# Swapping residues in a minibinder against a Stachybotrys dienelactone hydrolase domain-containing protein

The target was a dienelactone hydrolase domain-containing protein from Stachybotrys.

Target sequence: MSGEQDSQLPSYESFQIDQYCTLKIPSGSSSNAGPGLIIIVPWHPHTRATNPDQTPTDPEPVDKWATQGFTVAGLTVPPDGAFDAKSRIQMALRVLREQSSIKAPGTVGLIIHDNSVVDAVDRASAALRTDGIACIIMYLAESHLPLWTPPNAPVPTLLHASRPDHGFAVFEDAPSFLTLESYPNTKPLFALANYTDYNAEAANLAHSRSVGFLKEHISLAPR

Starting binder: EYVLRFVLPPDLSNREKIRVLLDRLESVKRQYANNPDNRDLYEQFKDDFDDLIRRLEEAISDVDEDEVDELERAIERLFRRIRRARRRRLAQ

Folding the sequences together gives this model.
Amino acid sequence: MSGEQDSQLPSYESFQIDQYCTLKIPSGSSSNAGPGLIIIVPWHPHTRATNPDQTPTDPEPVDKWATQGFTVAGLTVPPDGAFDAKSRIQMALRVLREQSSIKAPGTVGLIIHDNSVVDAVDRASAALRTDGIACIIMYLAESHLPLWTPPNAPVPTLLHASRPDHGFAVFEDAPSFLTLESYPNTKPLFALANYTDYNAEAANLAHSRSVGFLKEHISLAPR
Amino acid sequence: EYVLRFVLPPDLSNREKIRVLLDRLESVKRQYANNPDNRDLYEQFKDDFDDLIRRLEEAISDVDEDEVDELERAIERLFRRIRRARRRRLAQ
Repeated sequence: MSGEQDSQLPSYESFQIDQYCTLKIPSGSSSNAGPGLIIIVPWHPHTRATNPDQTPTDPEPVDKWATQGFTVAGLTVPPDGAFDAKSRIQMALRVLREQSSIKAPGTVGLIIHDNSVVDAVDRASAALRTDGIACIIMYLAESHLPLWTPPNAPVPTLLHASRPDHGFAVFEDAPSFLTLESYPNTKPLFALANYTDYNAEAANLAHSRSVGFLKEHISLAPR
Repeated sequence: EYVLRFVLPPDLSNREKIRVLLDRLESVKRQYANNPDNRDLYEQFKDDFDDLIRRLEEAISDVDEDEVDELERAIERLFRRIRRARRRRLAQ
């Protein structure tokens, strides 16, 4: 019978795990391990209207990655900013691992869209590697980078750095785990369509670079 | 150990270069000051930030290329000192 999904049907199922955690499970996911993503996003009081006259926009990251075949645990940073990064990421990992496809090592990546939690993630970095996070993607302001100190035993890390003017930053003698991409004339939340920061060209480029990075570092990433 | 180097567009005037460096330094200062985990380190370096900001503000109207280079190197030295101090704290 028909094997094509109707465009009106979602390509994933959504579950609310708690007030600030959602789970997105793609239809027809692999029976083997992976791929999974934990995605940390800032809280936003408004969501895009579902009005059919609305100009098409980039989907929310949790939805966008789920449509690309990742099982996604989406973590929202609460509006008061209280976020225990280690505890919340460990909970998200447990939720993902309850899915039979997300049990092998090296199948879960972490994506961070909220600059405010970067230091907390850095403090948790040794536990993250031990817990089996295969790689990290961070969106942050370039102004954070001069003071950033990467951990001693890090996982592969891709940085999408925003900056308000021309020019770019270059790591001299960068460690092999670290890749820096710079986006001039952008603001820190440039990849989030619900924010005035949004820059479609930069967001699309960053997303394309993230796809390649995840294919390199996560076992069983979707074809 | 790594070093972050910032590449200024070559077509900027010296005044424009100083403006970029000033805006950038102020942005780094704000990001550092607004992180409660860095309060002690921020207080340790606050006067150094303010001194360099003052030097940049004084230079903005009449600066030559050698002064631009010197101020850029001074900013890099400050960031290196801060990174070393932060690394020592994390190793404890």

All structures and binding outcomes here were computational estimates, and none was measured.

## Tyr2Trp, Leu4Lys and Phe6Tyr

The first mutant changed three residues in the starting binder, which served as the initial reference. Binder Tyr2 hydrogen-bonded to the backbone of target Trp148 and touched Pro150 and Phe171. On the binder's strand, Leu4 sat against target Leu145, Pro146, Ala169 and Phe171, while Phe6 met target Glu142, Arg163, Phe168 and Ala169.

Together, the swaps were predicted to impair binding severely and were dropped. The model could not place the mutant reliably. Putting a charged lysine among hydrophobic residues was a plausible cause, though either aromatic swap could have contributed.

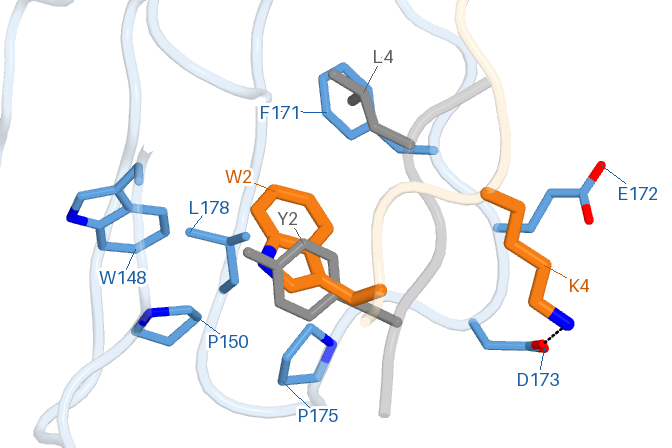
Tyr2Trp and Leu4Lys near target Trp148, Pro150 and Phe171, with old side chains gray, new ones orange and target residues blue. Throughout, dashed lines are the polar contacts of just the one model drawn; only those that persist from model to model count as bonds in the text.

## Phe79Leu

Phe79, on the binder's third helix, rested against target Pro146. With leucine there, the binder was less likely to bind, by the model, so phenylalanine stayed. No dependable complex emerged. Aromatic faces stack well on proline rings, and the smaller leucine may have failed to reproduce that fit.

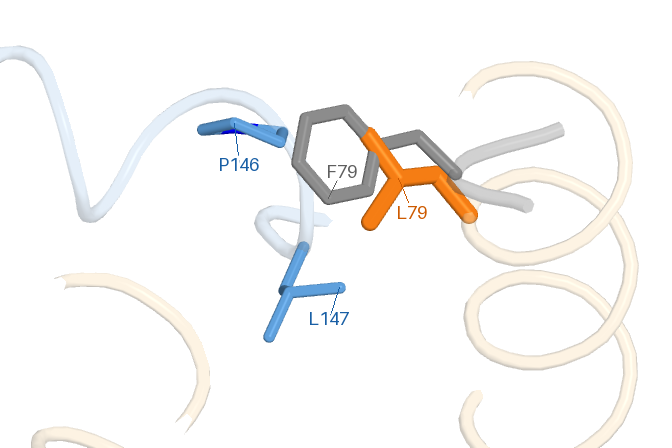
Phe79Leu beside target Pro146 and Leu147.

## Leu4Phe

This swap enlarged the strand residue facing target Leu145, Pro146, Ala169 and Phe171. Predicted binding was about the same, and the reference kept leucine.

The ring retained target Leu145 and Phe171 but traded Pro146 and Ala169 for Trp148 and Leu178. Binder Tyr2 and Asn35 lost their hydrogen bonds to target Trp148 and Asp119, respectively. The patch apparently had room for a larger hydrophobe, with gains and losses roughly cancelling.

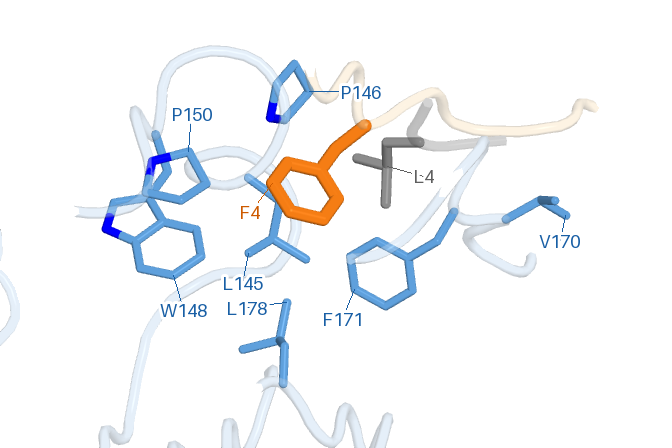
Leu4Phe among target Leu145, Trp148, Phe171 and Leu178.

## Val20Ile

Val20, on the binder's first helix, only grazed target Asp165. Lengthening it to isoleucine left predicted binding essentially unchanged, and the swap was not kept. Isoleucine made no consistent contact with the target, so its extra carbon probably had little to contribute.

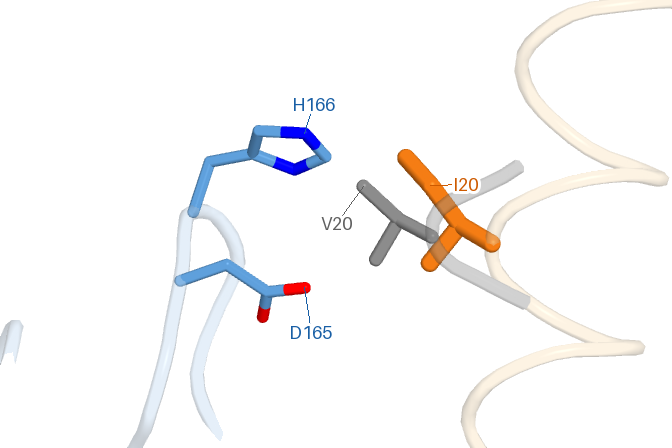
Val20Ile near target Asp165 and His166.

## Leu4Ile

Here the leucine lying against target Leu145, Pro146, Ala169 and Phe171 became its beta-branched isomer. By the model, this mutant was about as likely to bind as the reference, which remained in place.

Isoleucine touched target Leu145, Trp148 and Phe171. Binder Tyr2 lost its hydrogen bond and exchanged target Phe171 for Phe177, while binder Phe6 picked up target Pro146. Hydrophobic character seemed to matter more than exact shape at position 4.

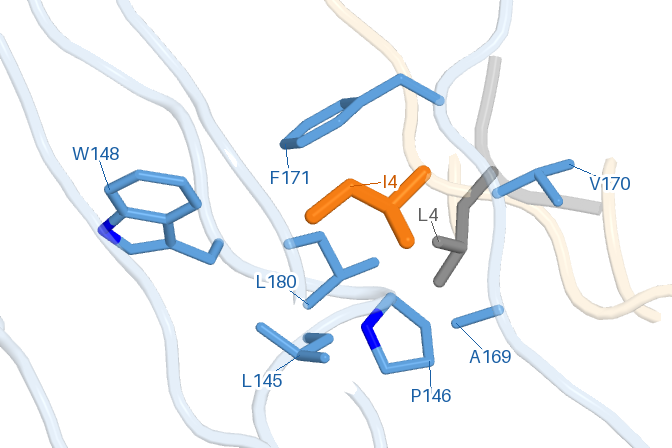
Leu4Ile among target Leu145, Pro146, Trp148 and Phe171.

## Phe79Met, Arg83Leu and Arg86Tyr

All three swaps fell on the binder's third helix. Phe79 touched target Pro146, Arg83 hydrogen-bonded to that proline's backbone while lying against it and Leu147, and Arg86 formed a salt bridge with target Asp119.

The mutant was far less likely to bind, by the model, and was discarded. Its position on the target was uncertain. Leucine cannot donate a side-chain hydrogen bond and tyrosine lacks arginine's charge, so lost polar anchors were a reasonable explanation, although the swaps' effects could not be separated.

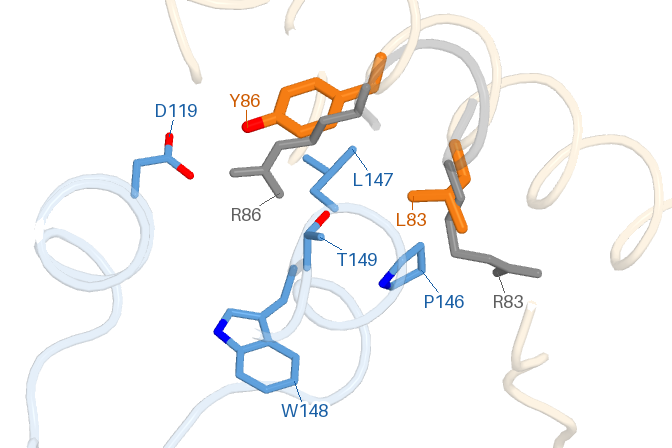
Arg86Tyr and Arg83Leu near target Asp119, Pro146 and Leu147.

## Arg83His

Binder Arg83, which bonded to the backbone of target Pro146 and leaned on Leu147, was next changed alone. Histidine was predicted to impair binding and was rejected. The model gave no trustworthy arrangement to inspect, but the shorter side chain may have been unable to reach the proline's carbonyl.

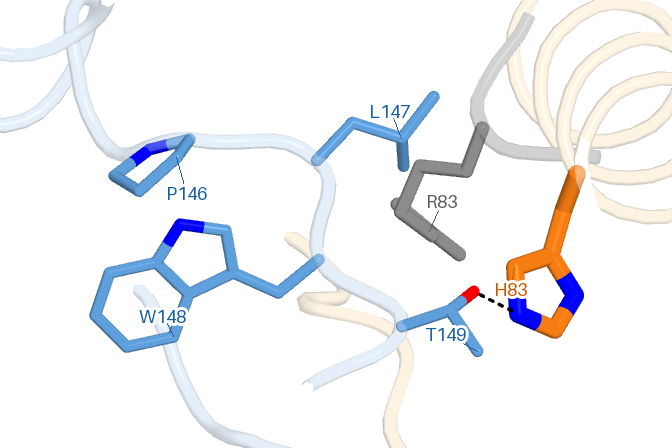
Arg83His beside target Pro146, Leu147, Trp148 and Thr149.

## Arg83Asp

The same arginine, with its contacts to target Pro146 and Leu147, became aspartate. Predicted binding suffered greatly, and arginine again stayed. The binding geometry was unresolved. Aspartate is short, negative and normally unable to donate a side-chain hydrogen bond, which could explain why it fared worse than histidine opposite a carbonyl oxygen.

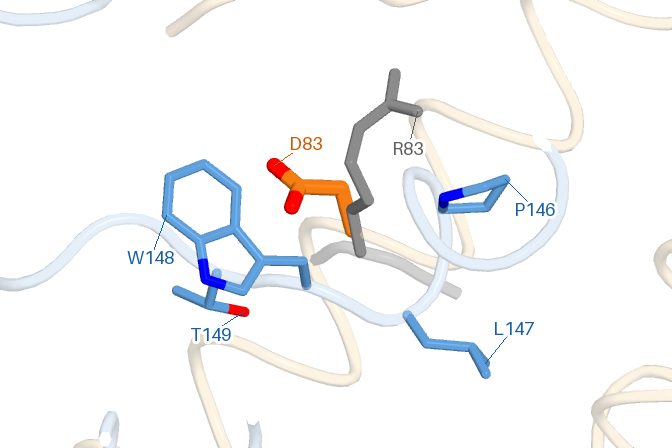
Arg83Asp beside the target stretch from Pro146 to Thr149.

## Arg87Lys

One helical turn farther along, binder Arg87 lay against target Thr149. Lysine made no appreciable difference to predicted binding and was not adopted. It preserved the threonine contact, suggesting that either long, positively charged side chain could serve here.

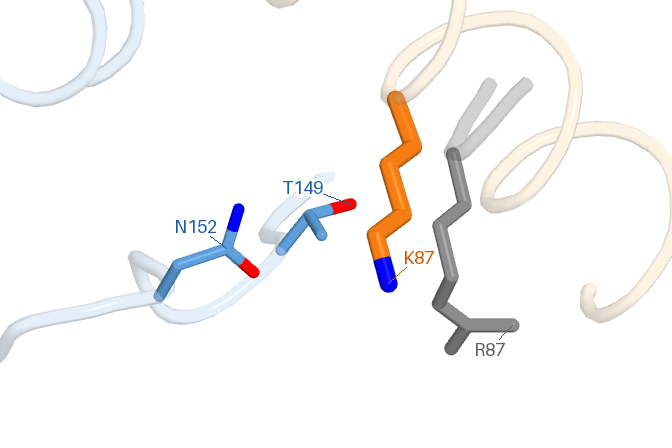
Arg87Lys near target Thr149 and Asn152.

## Phe6Asp, Phe79Ile and Ile82Trp

This mutant altered both the strand and the third helix. Binder Phe6 had contacted target Glu142, Arg163, Phe168 and Ala169, while binder Phe79 and Ile82 touched target Pro146 and Leu147, respectively.

The combination was predicted to impair binding sharply and was set aside. No convincing docking was found. Aspartate removed an aromatic surface and may have repelled target Glu142, while tryptophan could have crowded target Leu147, but no single swap could be blamed.

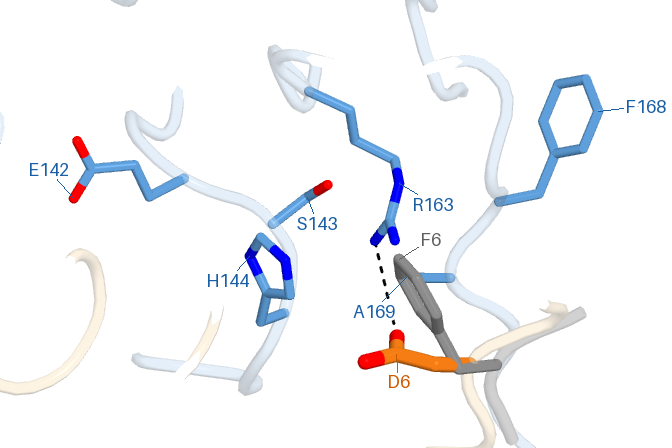
Phe6Asp among target Glu142, Arg163, Phe168 and Ala169.

## Arg87Asp

Aspartate replaced the binder arginine that touched target Thr149. By the model, binding became less likely, so the reference stood. The complex was too uncertain to read contacts from. Since lysine had been tolerated, the loss of length, positive charge or both probably mattered, and aspartate is also a poor helix former.

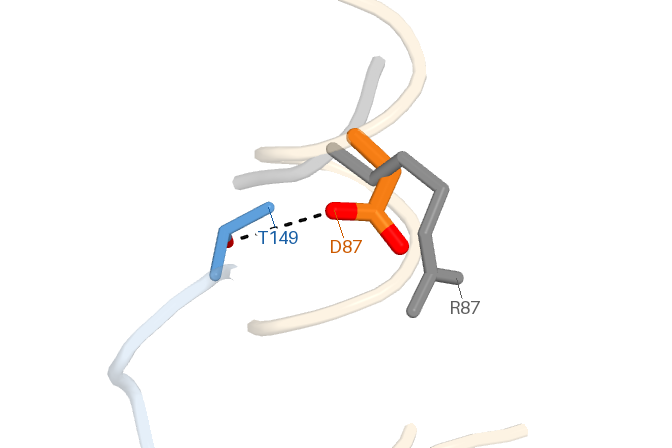
Arg87Asp next to target Thr149.

## Leu4Ile, Arg24Lys and Val28Asp

Leu4Ile returned at the target's patch around Leu145 and Phe171, joined by two swaps on the first helix. There, binder Arg24 formed a salt bridge with target Asp165 close to the like-charged Arg163, and binder Val28 touched target Ser143 and Leu147.

The trio was predicted to impair binding and was not carried forward. It yielded no reliable bound structure. Leu4Ile had been neutral alone, which pointed toward the other swaps. Val28Asp seemed the likelier cause because it put a charge beside target Leu147, but it was not tested separately.

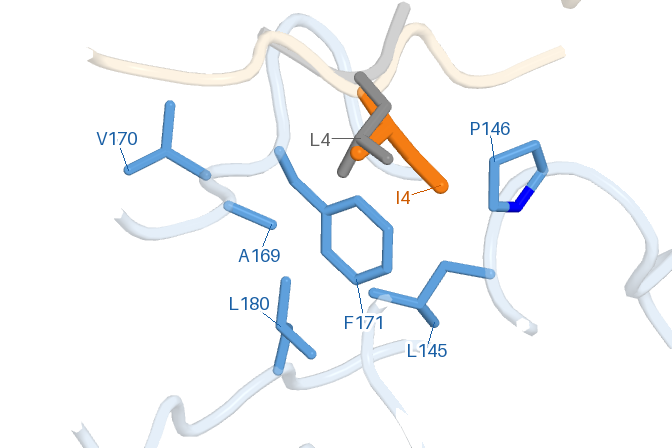
Leu4Ile near target Leu145, Pro146, Ala169 and Phe171.

## Pro9Gly

Pro9, in the loop after the binder's strand, nestled against target His166 and Gly167. The glycine mutant was less likely to bind, by the model, and proline was retained. Its contacts could not be assigned with confidence. Removing the ring may have both reduced the contact surface and loosened the loop.

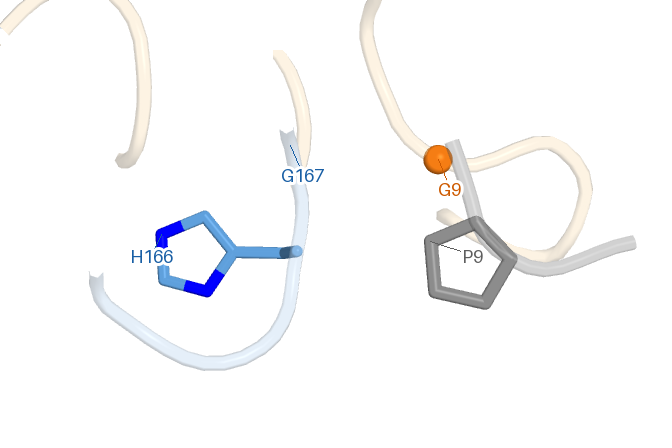
Pro9Gly beside target His166 and Gly167.

## Leu90Trp

Leu90, near the end of the binder's third helix, touched target Thr149. Tryptophan was predicted to improve binding, and this mutant became the reference.

The new side chain lay against target Arg123 instead. An indole offers a broad face to arginine's aliphatic stem and charged tip, which may explain the gain. Meanwhile, binder Tyr2 lost its contact with target Phe171 and its hydrogen bond to Trp148, so that bond appeared dispensable.

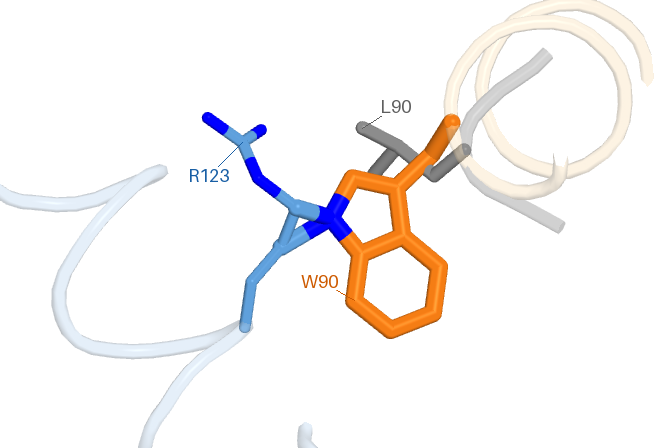
Leu90Trp beside target Arg123, with the old binder laid onto the new pose.

## Tyr32Phe, Asp37Glu and Ile82Val

These swaps were added to the Trp90 reference. Binder Tyr32 and Ile82 both touched target Leu147. Asp37, on the binder's second helix, had paired with target Arg123 in the starting design but now had no stable partner.

By the model, the triple mutant was more likely to bind, and it took over as the reference. Phe32 and Val82 maintained the contacts with target Leu147, while Glu37 formed a salt bridge with target Arg123. Glutamate's longer reach was an attractive explanation, although trimming the other two side chains could also have helped.

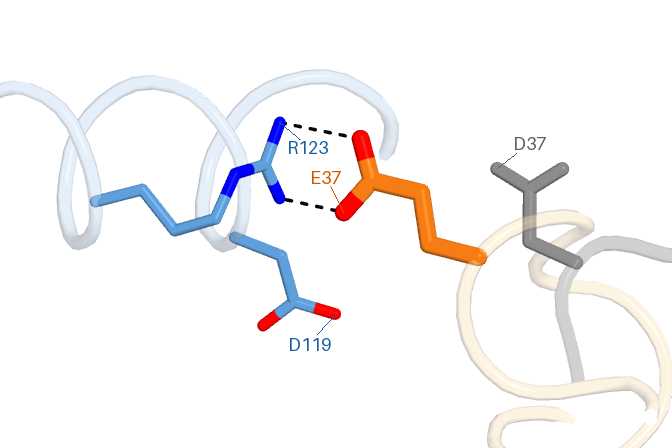
Asp37Glu near target Asp119 and Arg123.

## Gln31Asn

In the updated reference, Gln31 on the binder's first helix touched target His144 and hydrogen-bonded to it. Shortening it to asparagine was predicted to improve binding, and the swap was kept.

Asn31 still rested against target His144, but its hydrogen bond moved to Ser143. The shorter amide may have suited that geometry better while giving up less flexibility on binding.

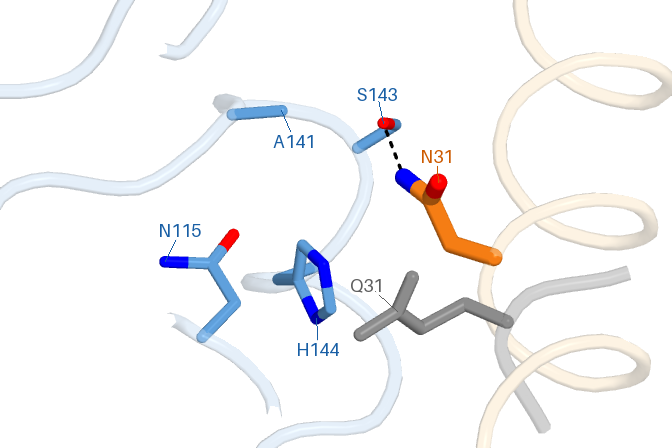
Gln31Asn near target Asn115, Ala141, Ser143 and His144.

## The final design and what the predictions favored

The Gln31Asn mutant was the best design overall, also carrying Tyr32Phe, Asp37Glu, Ile82Val and Leu90Trp. By the model, it was far more likely to bind than the starting binder, and its interface was predicted with confidence.

Final binder: EYVLRFVLPPDLSNREKIRVLLDRLESVKRNFANNPENRDLYEQFKDDFDDLIRRLEEAISDVDEDEVDELERAIERLFRRVRRARRRRWAQ

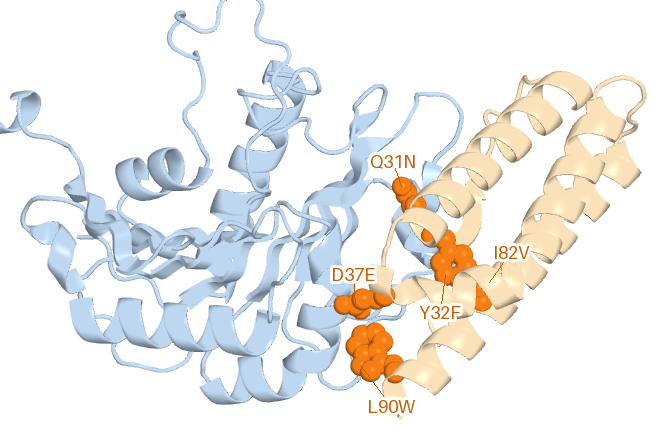
The whole final complex, with the target pale blue, the binder pale orange and side chains that differ from the start as orange spheres.

The predictions favored a binder that paired a strand with the target's, using the backbones of Val3, Arg5 and Val7 against target Glu172, Val170 and Phe168. Binder position 4 suited a hydrophobe, with leucine, isoleucine and phenylalanine about equal, and proline outperformed glycine at position 9. Binder Phe6 stayed, though it was only varied in combinations.

They also favored nonpolar side chains around target Pro146 and Leu147, supplied by binder Val28, Phe32, Phe79 and Val82, with phenylalanine preferred to leucine at 79. Around this core, the preferred binder residues were arginine at 83 for the backbone of target Pro146, arginine or lysine at 87, tryptophan at 90 against target Arg123, and a short amide at 31 for target Ser143. Binder Glu37 and Arg86 supplied salt bridges to target Arg123 and Asp119, though neither was tested alone.

The predictions argued against histidine at binder position 83 and aspartate at 83 or 87. Less directly, since those swaps came in groups, they also argued against charges at the binder's hydrophobic positions 4, 6 and 28.